Mutating a minibinder against an AA9 lytic polysaccharide monooxygenase

The starting design was a 65-residue, three-helix minibinder that cradled a hydrophobic helix near the N-terminus of its target, an AA9 family lytic polysaccharide monooxygenase from leotiomyceta. All structures and outcomes here were computed, and binding was never measured.

Target sequence: MKTFFSTVALASVFFLEAANGHYIFQRLTANGAQGGVYQNIRQNTNNNSPVTDLSSTDLRCNVGGGSGASTSTVSVAAGSSLTFTADIAVYHQGPVSFYMTKVSSAASADGSTPWFKIKEIGPTFPGGTWDLQQSYSVNIPSCVPAGEYLVRIEQLAIHNPGAAPQFYISCAQVKVTGGGSKSFSGVSIPGHVKATDPGYTANIYNNFNSYTVPGPKVSTC

Starting binder sequence: MSIEEQKRAVLAVMTGAEKAEHYGMLREMVRNFREGSERAMRRFRETFRELVRFLARMQRKAAAQ

Predicted complex (target, then binder):
């Protein structure tokens, strides 16, 4: 009886948080080793609250993520895999996208340089099911020039049509070794997603039979 | 122990598979709650009961630490 009532309250709290749902991508796995919390991921200052303003520079690397001075830069080979891990599993429906931007210094970059998309994860049809995980992986394109980059994960939660979609964003600091000479065109952030994009305005609970992930096309070698 | 401390305690003892089960139930509950149909609300209540049983197991696991 007593444990059941306490456990019911705990379950209710988890449900209410999931219904309002907030998570932070805090760890980077590189070279087969998971880094510490905020070791290679820039620490944000808005706790687990999402960014919702399409015109804000906070869309780059989250609130407070314009500074990387306290974040370590990890060396990785072009073509290798990176994994971003959140503090709890992503549980709001919406796409996941990965971007990179080449910078002069990963520790000092403010994210104002052009960004190119390197992977997107949308829903699976038929059914409209979303890939909701605690961790997501991406390969650094094998053709990008060696040098320093920010690598950005974005989960755009579109679970509540009638409220502004929610951006969950983190930036990792990497130094890419090896690689090639391919230069991808990029886009500015903010500006990569528009209020009129079908994937931003979608109602996932009504006749949801197709979906276009917002933002530029994935760059491929 | 505050509710926040209780949350941290149960999350801390979950394996990766247990975390996947936990968040899977929460996602299903949110989906069914937002749909709101009679069938969806039956599923919501069923999943809530499963979550309670699951969390009771995690609380016992945390207490054994």
């Amino acid at each position: 009886m007593k444990t059941f009532f306490s456990t019911v309250a705990l379950a209710s709290v988890f449900f209410l948080e999931a219904a309002n749902g907030h998570y932070i991508f805090q760890r980077l796995t590189a070279n087969g080793a998971q880094g510490g919390v905020y070791q290679n991921i820039r620490q944000n200052t808005n706790n687990n609250s999402p960014v919702t303003d399409l015109s804000s520079t906070d869309l780059r690397c989250n609130v407070g993520g314009g500074s990387g001075a306290s974040t370590s830069t990890v060396s990785v080979a072009a073509g290798s895999s990176l994994t971003f891990t959140a503090d709890i599993a992503v549980y709001h429906q919406g796409p996941v996208s990965f971007y990179m931007t080449k910078v002069s210094s990963a520790a000092s970059a403010d994210g104002s340089t052009p960004w190119f998309k390197i992977k997107e994860i949308g829903p699976t049809f038929p059914g409209g099911t979303w890939d909701l995980q605690q961790s997501y992986s991406v390969n650094i394109p094998s053709c990008v020039p060696a040098g320093e980059y920010l690598v950005r994960i974005e989960q755009l939660a579109i679970h509540n049509p009638g409220a502004a979609p929610q951006f969950y964003i983190s930036c990792a600091q990497v130094k890419v070794t090896g690689g090639g000479s391919k230069s991808f065109s990029g886009v500015s952030i903010p500006g990569h997603v528009k209020a009129t994009d079908p994937g931003y305005t979608a109602n996932i609970y009504n006749n949801f039979n197709s979906y276009t992930v917002p933002g530029p096309k994935v760059s491929t070698c | 122990m505050s509710i926040e401390e209780q949350k941290r305690a149960v999350l801390a003892v979950m394996t990766g598979a247990e975390k996947a089960e936990h968040y899977g139930m929460l996602r299903e509950m949110v989906r069914n709650f937002r749909e709101g149909s009679e069938r969806a609300m039956r599923r919501f209540r069923e999943t809530f009961r499963e979550l309670v049983r699951f969390l009771a197991r995690m609380q016992r696991k945390a207490a054994a630490q």

The target's Phe14 lay among binder residues Val10, Leu11, His22, Leu26 and Leu55, and its Phe15 among binder residues Leu26, Met29, Val30, Phe33 and Phe44. The binder's Phe48 and Leu51 covered target Ala11. Around this nonpolar core, binder Lys7 formed a salt bridge with target Glu17, and binder Gln59 hydrogen-bonded to target Thr7. Each variant was compared with the reference, meaning the best design up to that point.

The first variant changed Tyr23 to His in the binder's second helix and ranked about the same, so the starting design remained the reference. The tyrosine had only grazed target Tyr91, and the histidine only grazed target Leu132. Neither seemed to contribute much in this setting.

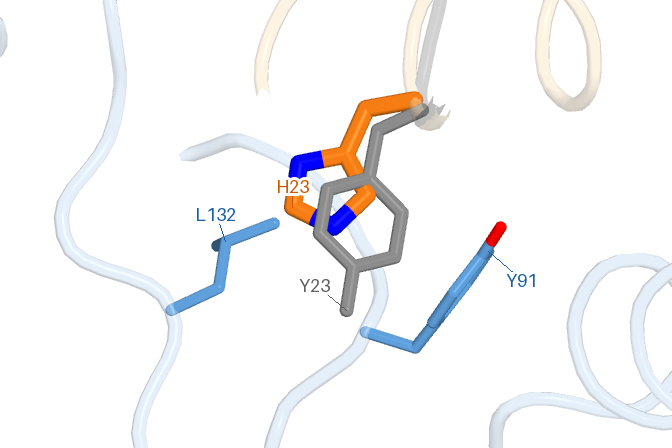
Tyr23 to His near target Tyr91 and Leu132, with the old binder laid onto the new pose, the old side chain gray, the new one orange and target residues blue. Dashes in these pictures mark polar contacts in a single prediction; a bond that most other predictions lack is treated as absent in the text.

Mutating Tyr23 to Phe left predicted affinity essentially unchanged and was not kept. Without its hydroxyl, the ring rested against target Ile88 and Tyr91, a reminder that closer contact need not bring a better ranking.

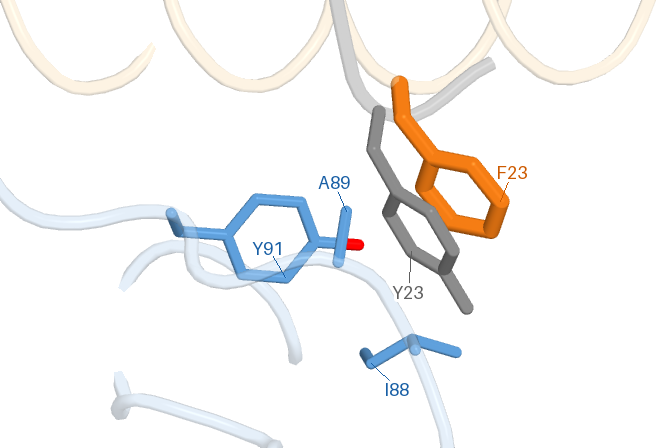
Tyr23 to Phe beside target Ile88, Ala89 and Tyr91.

A variant combining His22 to Phe, Tyr23 to His and Arg34 to Trp, all in the second helix, ranked better and became the reference. Phe22 offered target Phe14 a less polar ring, and His23 now hydrogen-bonded to target Tyr91. Trp34 preserved the arginine's hydrogen bond to the backbone of target Ala19 while laying its broad indole against target His159 and Asn160. Binder Glu35 also reached target Tyr205. A wider grip on the target's loops may have helped, though no mutation could be credited alone.

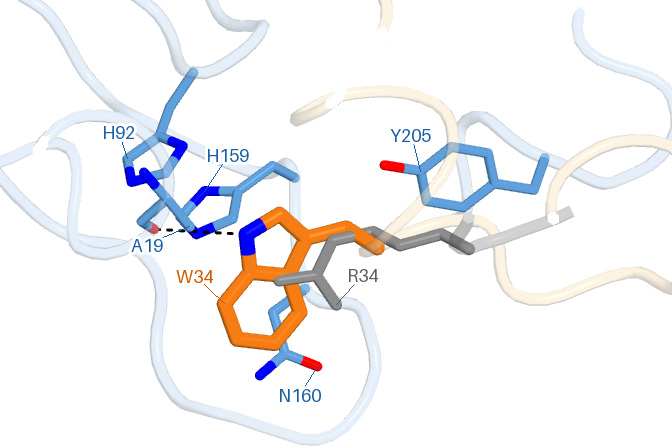
Arg34 to Trp among target Ala19, His92, His159, Asn160 and Tyr205.

With Gln6 to Lys, Lys7 to Arg and Phe22 to Asn, the binder ranked far worse, and the reference stood. Previously Gln6 had hydrogen-bonded to target Ser6, Lys7 had paired with target Glu17, and Phe22 had met target Phe14. The variant could not be placed reliably on the target, so its contacts were unknown, although a polar asparagine seemed a poor partner for that aromatic ring.

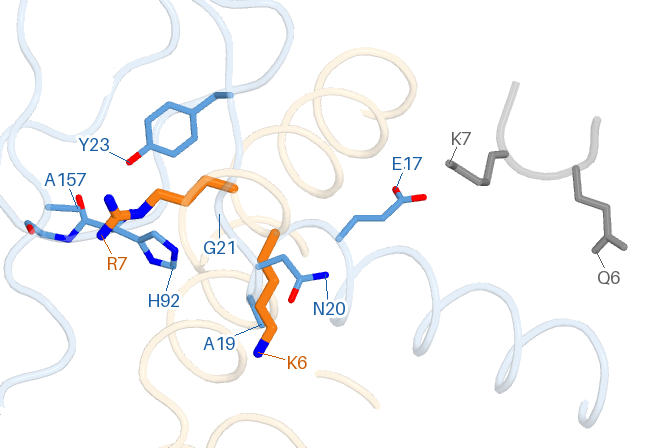
Lys7 to Arg and Gln6 to Lys, with the variant laid onto the earlier design's pose and target residues including Glu17, Ala19, His92 and Gln93.

Changing Met29 to Trp, Phe48 to Leu and Ala56 to Thr gave a much lower predicted affinity, and the set was discarded. Trp29 kept the methionine's contact with target Phe15 and extended to target Ala11. Leu48 lost the phenylalanine's hold on target Val8 and scarcely reached Ala11, while position 56 stayed at the fringe of target Thr7. Binder Leu51 also left Ala11, and binder His23 lost its hydrogen bond, suggesting that redistributing bulk had disturbed the fit.

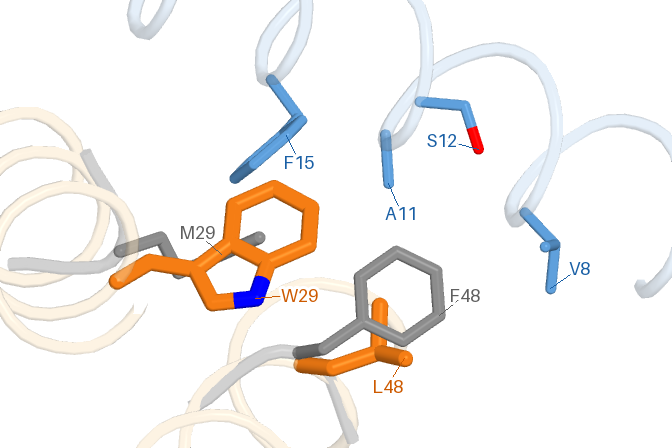
Met29 to Trp and Phe48 to Leu around target Val8, Ala11, Ser12 and Phe15.

The single mutation His23 to Trp was predicted to bind worse, so histidine stayed. Tryptophan lay against target Tyr91 without the histidine's hydrogen bond. A larger ring apparently could not make up for that polar contact.

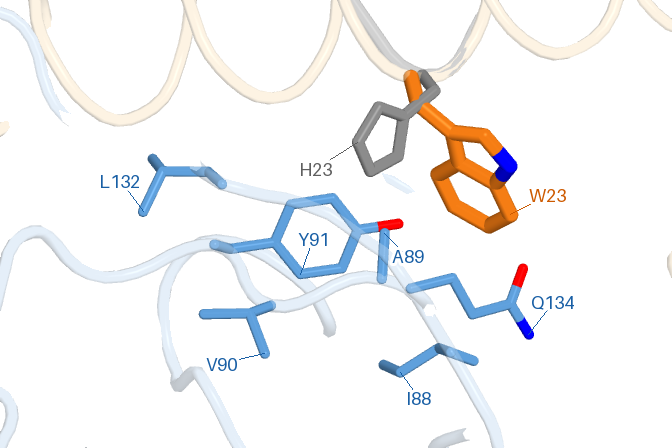
His23 to Trp near target Ile88, Tyr91, Leu132 and Gln134.

Phe22 to Leu, Leu26 to Ser and Phe48 to Leu together ranked far worse and were dropped. In the reference, Phe22 touched target Phe14, Leu26 spanned target Phe14, Phe15, Ala18 and Tyr91, and Phe48 covered target Val8 and Ala11. No trustworthy arrangement of the complex emerged for the variant. Shrinking all three side chains probably removed too much hydrophobic surface.

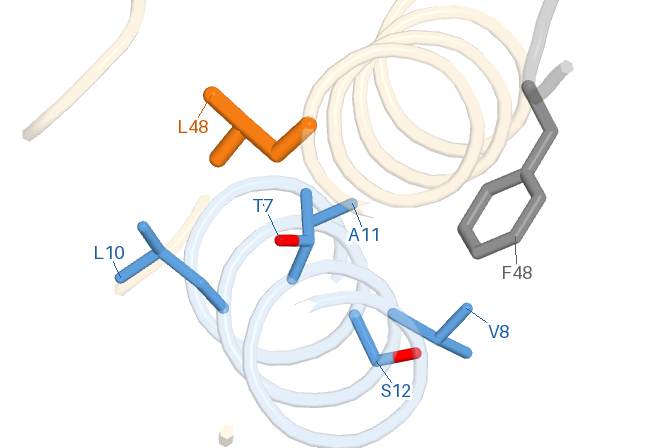
Phe48 to Leu near target Val8, Ala11 and Ser12, with the variant laid onto the earlier design's pose.

For Leu11 to Lys, Leu26 to Phe and Gln59 to Met, predicted affinity was much lower, leaving the reference in place. Lys11 brought a charge to a formerly nonpolar contact with target Phe14, and Met59 kept target Leu10 but gave up the hydrogen bond to target Thr7. Phe26 had the same partners as the leucine, yet neighboring binder Val30 lost target Phe15 and Ala19, perhaps through crowding.

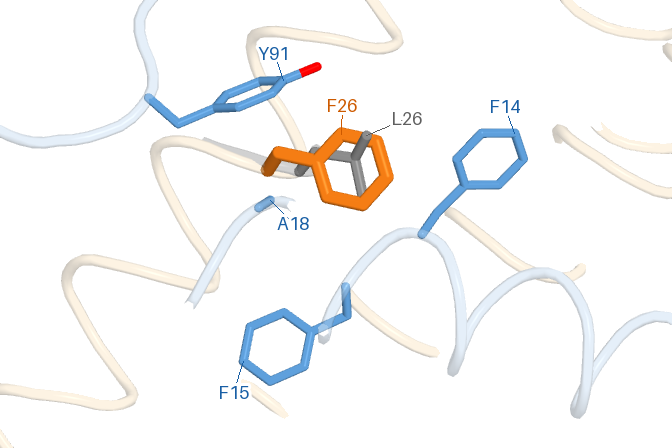
Leu26 to Phe among target Phe14, Phe15, Ala18 and Tyr91.

The variant carrying Lys7 to Glu, His23 to Met and Phe33 to Val was predicted to bind far worse and was set aside. Glu7 put a negative charge beside target Glu17, turning a salt bridge into a likely repulsion. Met23 touched target Tyr91 without a hydrogen bond, and Val33 presented a smaller side chain to target Phe15. Any of these could have contributed.

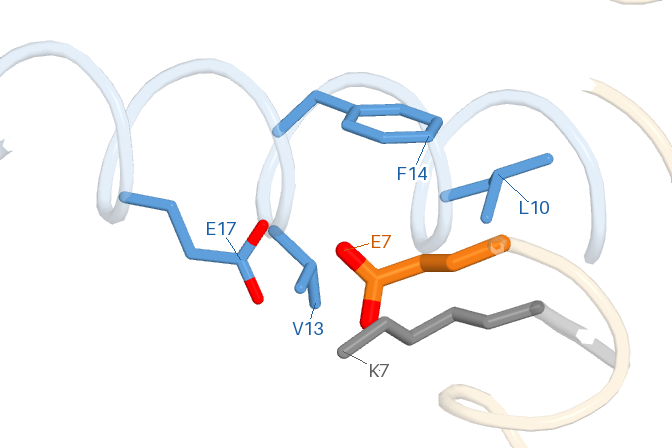
Lys7 to Glu beside target Leu10, Val13, Phe14 and Glu17.

Met29 to Asp, Glu35 to Gly and Gln59 to Ile ranked worse as a group and were not retained. Asp29 set a carboxylate against target Phe15 in place of methionine, probably at a cost in lost hydration. Gly35 let go of target Tyr205, and glycine also tends to weaken helices. Ile59 added contact with target Phe4 but could not hydrogen-bond to target Thr7.

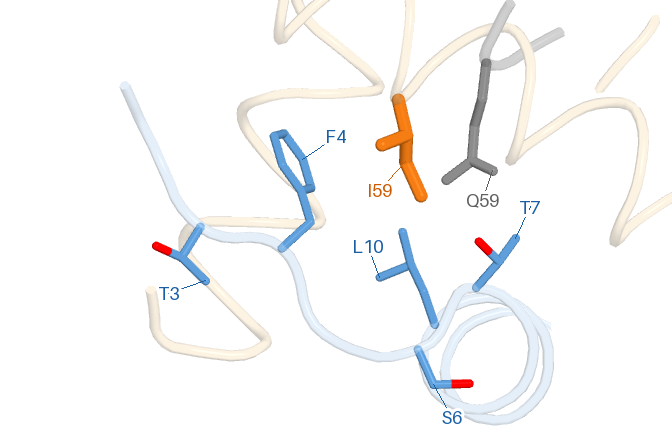
Gln59 to Ile near target Phe4, Thr7 and Leu10.

Leu51 to Phe, in the third helix, gave a higher predicted affinity and was carried forward. Leucine had touched target Ala11, whereas phenylalanine also reached target Phe14, and binder Phe48 gained contact with target Ser12. The small alanine plausibly left room for a larger ring to meet an aromatic partner. As the only mutation, it could be credited with the gain.

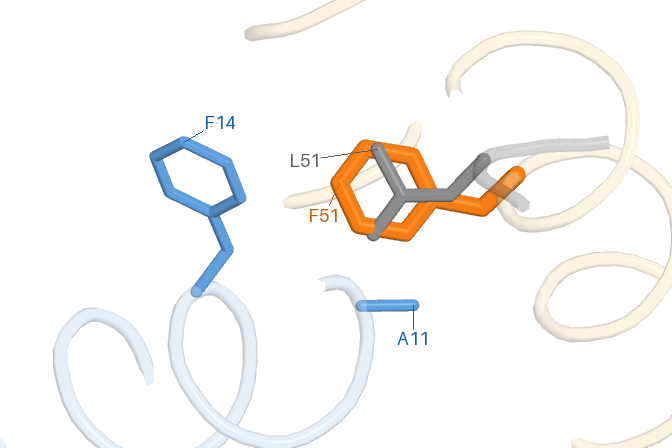
Leu51 to Phe beside target Ala11 and Phe14.

Adding Ser2 to Thr, Gln6 to Glu and Leu55 to Gln produced a variant that was predicted to bind better and became the reference. Thr2 brushed target Phe5, where serine had made no lasting contact. Gln6 had by now rested on Phe5, while Glu6 also bonded to its backbone and touched target Phe4 and Leu10. Gln55 kept target Ala11 and Phe14 but lost Leu10. Binder Met1 and Ala63 closed on target Phe4, and binder Lys7 met target Val13. Fuller coverage of the target's N-terminal loop may have explained the shared gain.

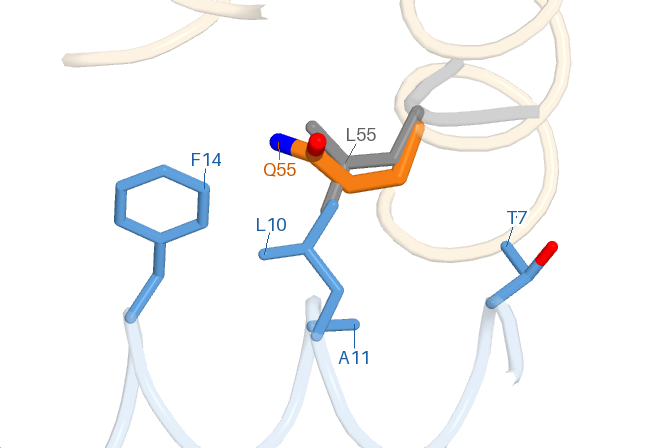
Leu55 to Gln among target Thr7, Leu10, Ala11 and Phe14.

Mutating Phe33 to Met ranked worse, and phenylalanine was kept. Methionine still met target Phe15 and added target Ala19, but binder Trp34 lost its hydrogen bond to that alanine's backbone. Binder Val30 and Lys7 also slipped from target Tyr91 and Val13, respectively. The rigid ring may have supported the surrounding interface better than a flexible chain.

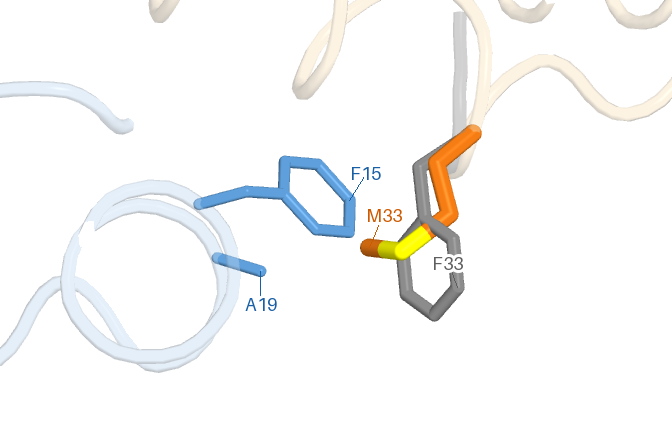
Phe33 to Met beside target Phe15 and Ala19.

With Glu6 to Gln, His23 to Tyr and Trp34 to Arg, predicted affinity was far lower, and the reference held. Gln6 reproduced the glutamate's contacts, which pointed toward the other mutations. Tyr23 touched target Ala89 instead of bonding to target Tyr91, from which binder Leu26 and Val30 also withdrew. Arg34 kept the backbone bond to target Ala19 but lost target His159 and Asn160.

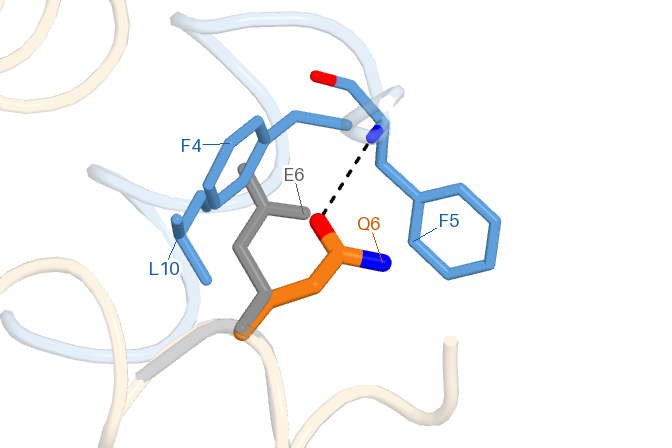
Glu6 to Gln near target Phe4, Phe5 and Leu10, with the old binder laid onto the new pose.

His23 to Tyr on its own ranked far worse and was rejected. Tyrosine leaned on target Tyr91 without the hydrogen bond, while binder Val30 lost Tyr91 and binder Lys7 lost target Val13. Histidine and tyrosine had been interchangeable in the starting design, where neither formed that bond. Histidine's value thus seemed to depend on the rest of the binder positioning it.

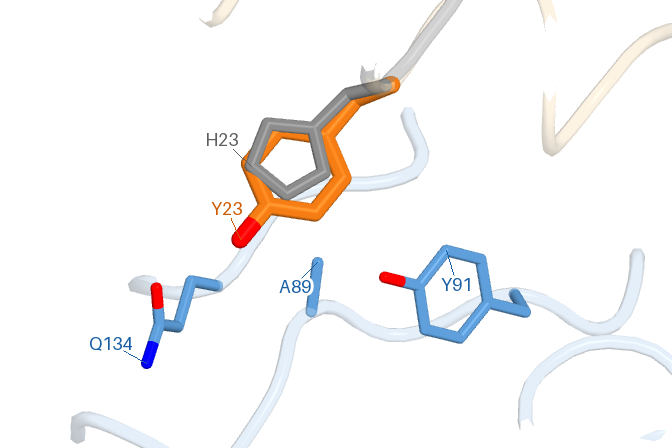
His23 to Tyr beside target Ala89, Tyr91 and Gln134.

The best design overall carried Ser2 to Thr, Gln6 to Glu, His22 to Phe, Tyr23 to His, Arg34 to Trp, Leu51 to Phe and Leu55 to Gln. It ranked far better than the start, and its interface was predicted with confidence.

Final binder sequence: MTIEEEKRAVLAVMTGAEKAEFHGMLREMVRNFWEGSERAMRRFRETFREFVRFQARMQRKAAAQ

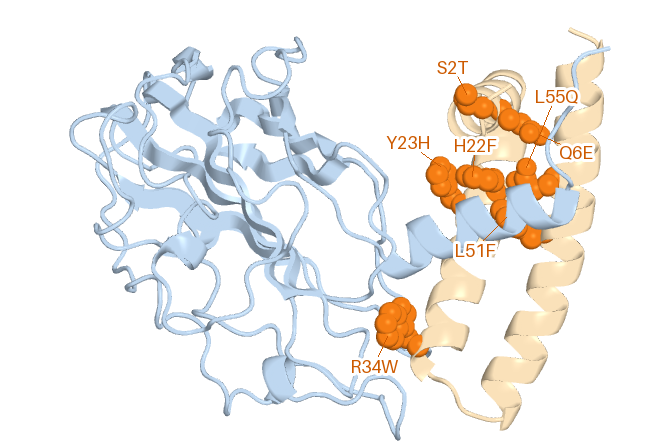
The whole final complex, with the target pale blue, the binder pale orange and side chains that differ from the start as orange spheres.

Against this target, the predictions favored a hydrophobic cradle for target Ala11, Phe14 and Phe15, with aromatic rings at binder positions 22, 33, 48 and 51 and leucine or methionine at 11, 26 and 29. Single mutations supported phenylalanine at 33 and 51, while the other preferences were inferred from combined changes. At the rim, the clearest preference was for a histidine at 23 placed to hydrogen-bond to target Tyr91. The better designs also had tryptophan at 34 against target His159 and Asn160, lysine at 7 opposite target Glu17, glutamine at 59 for target Thr7, and a side chain at 6 able to bond to the backbone of target Phe5.

The predictions argued against variants that put charges beside the target's Phe14 and Phe15, placed an acid at binder position 7, or shrank binder positions 26 and 48. They also disfavored trading the hydrogen bond of binder His23 for packing alone.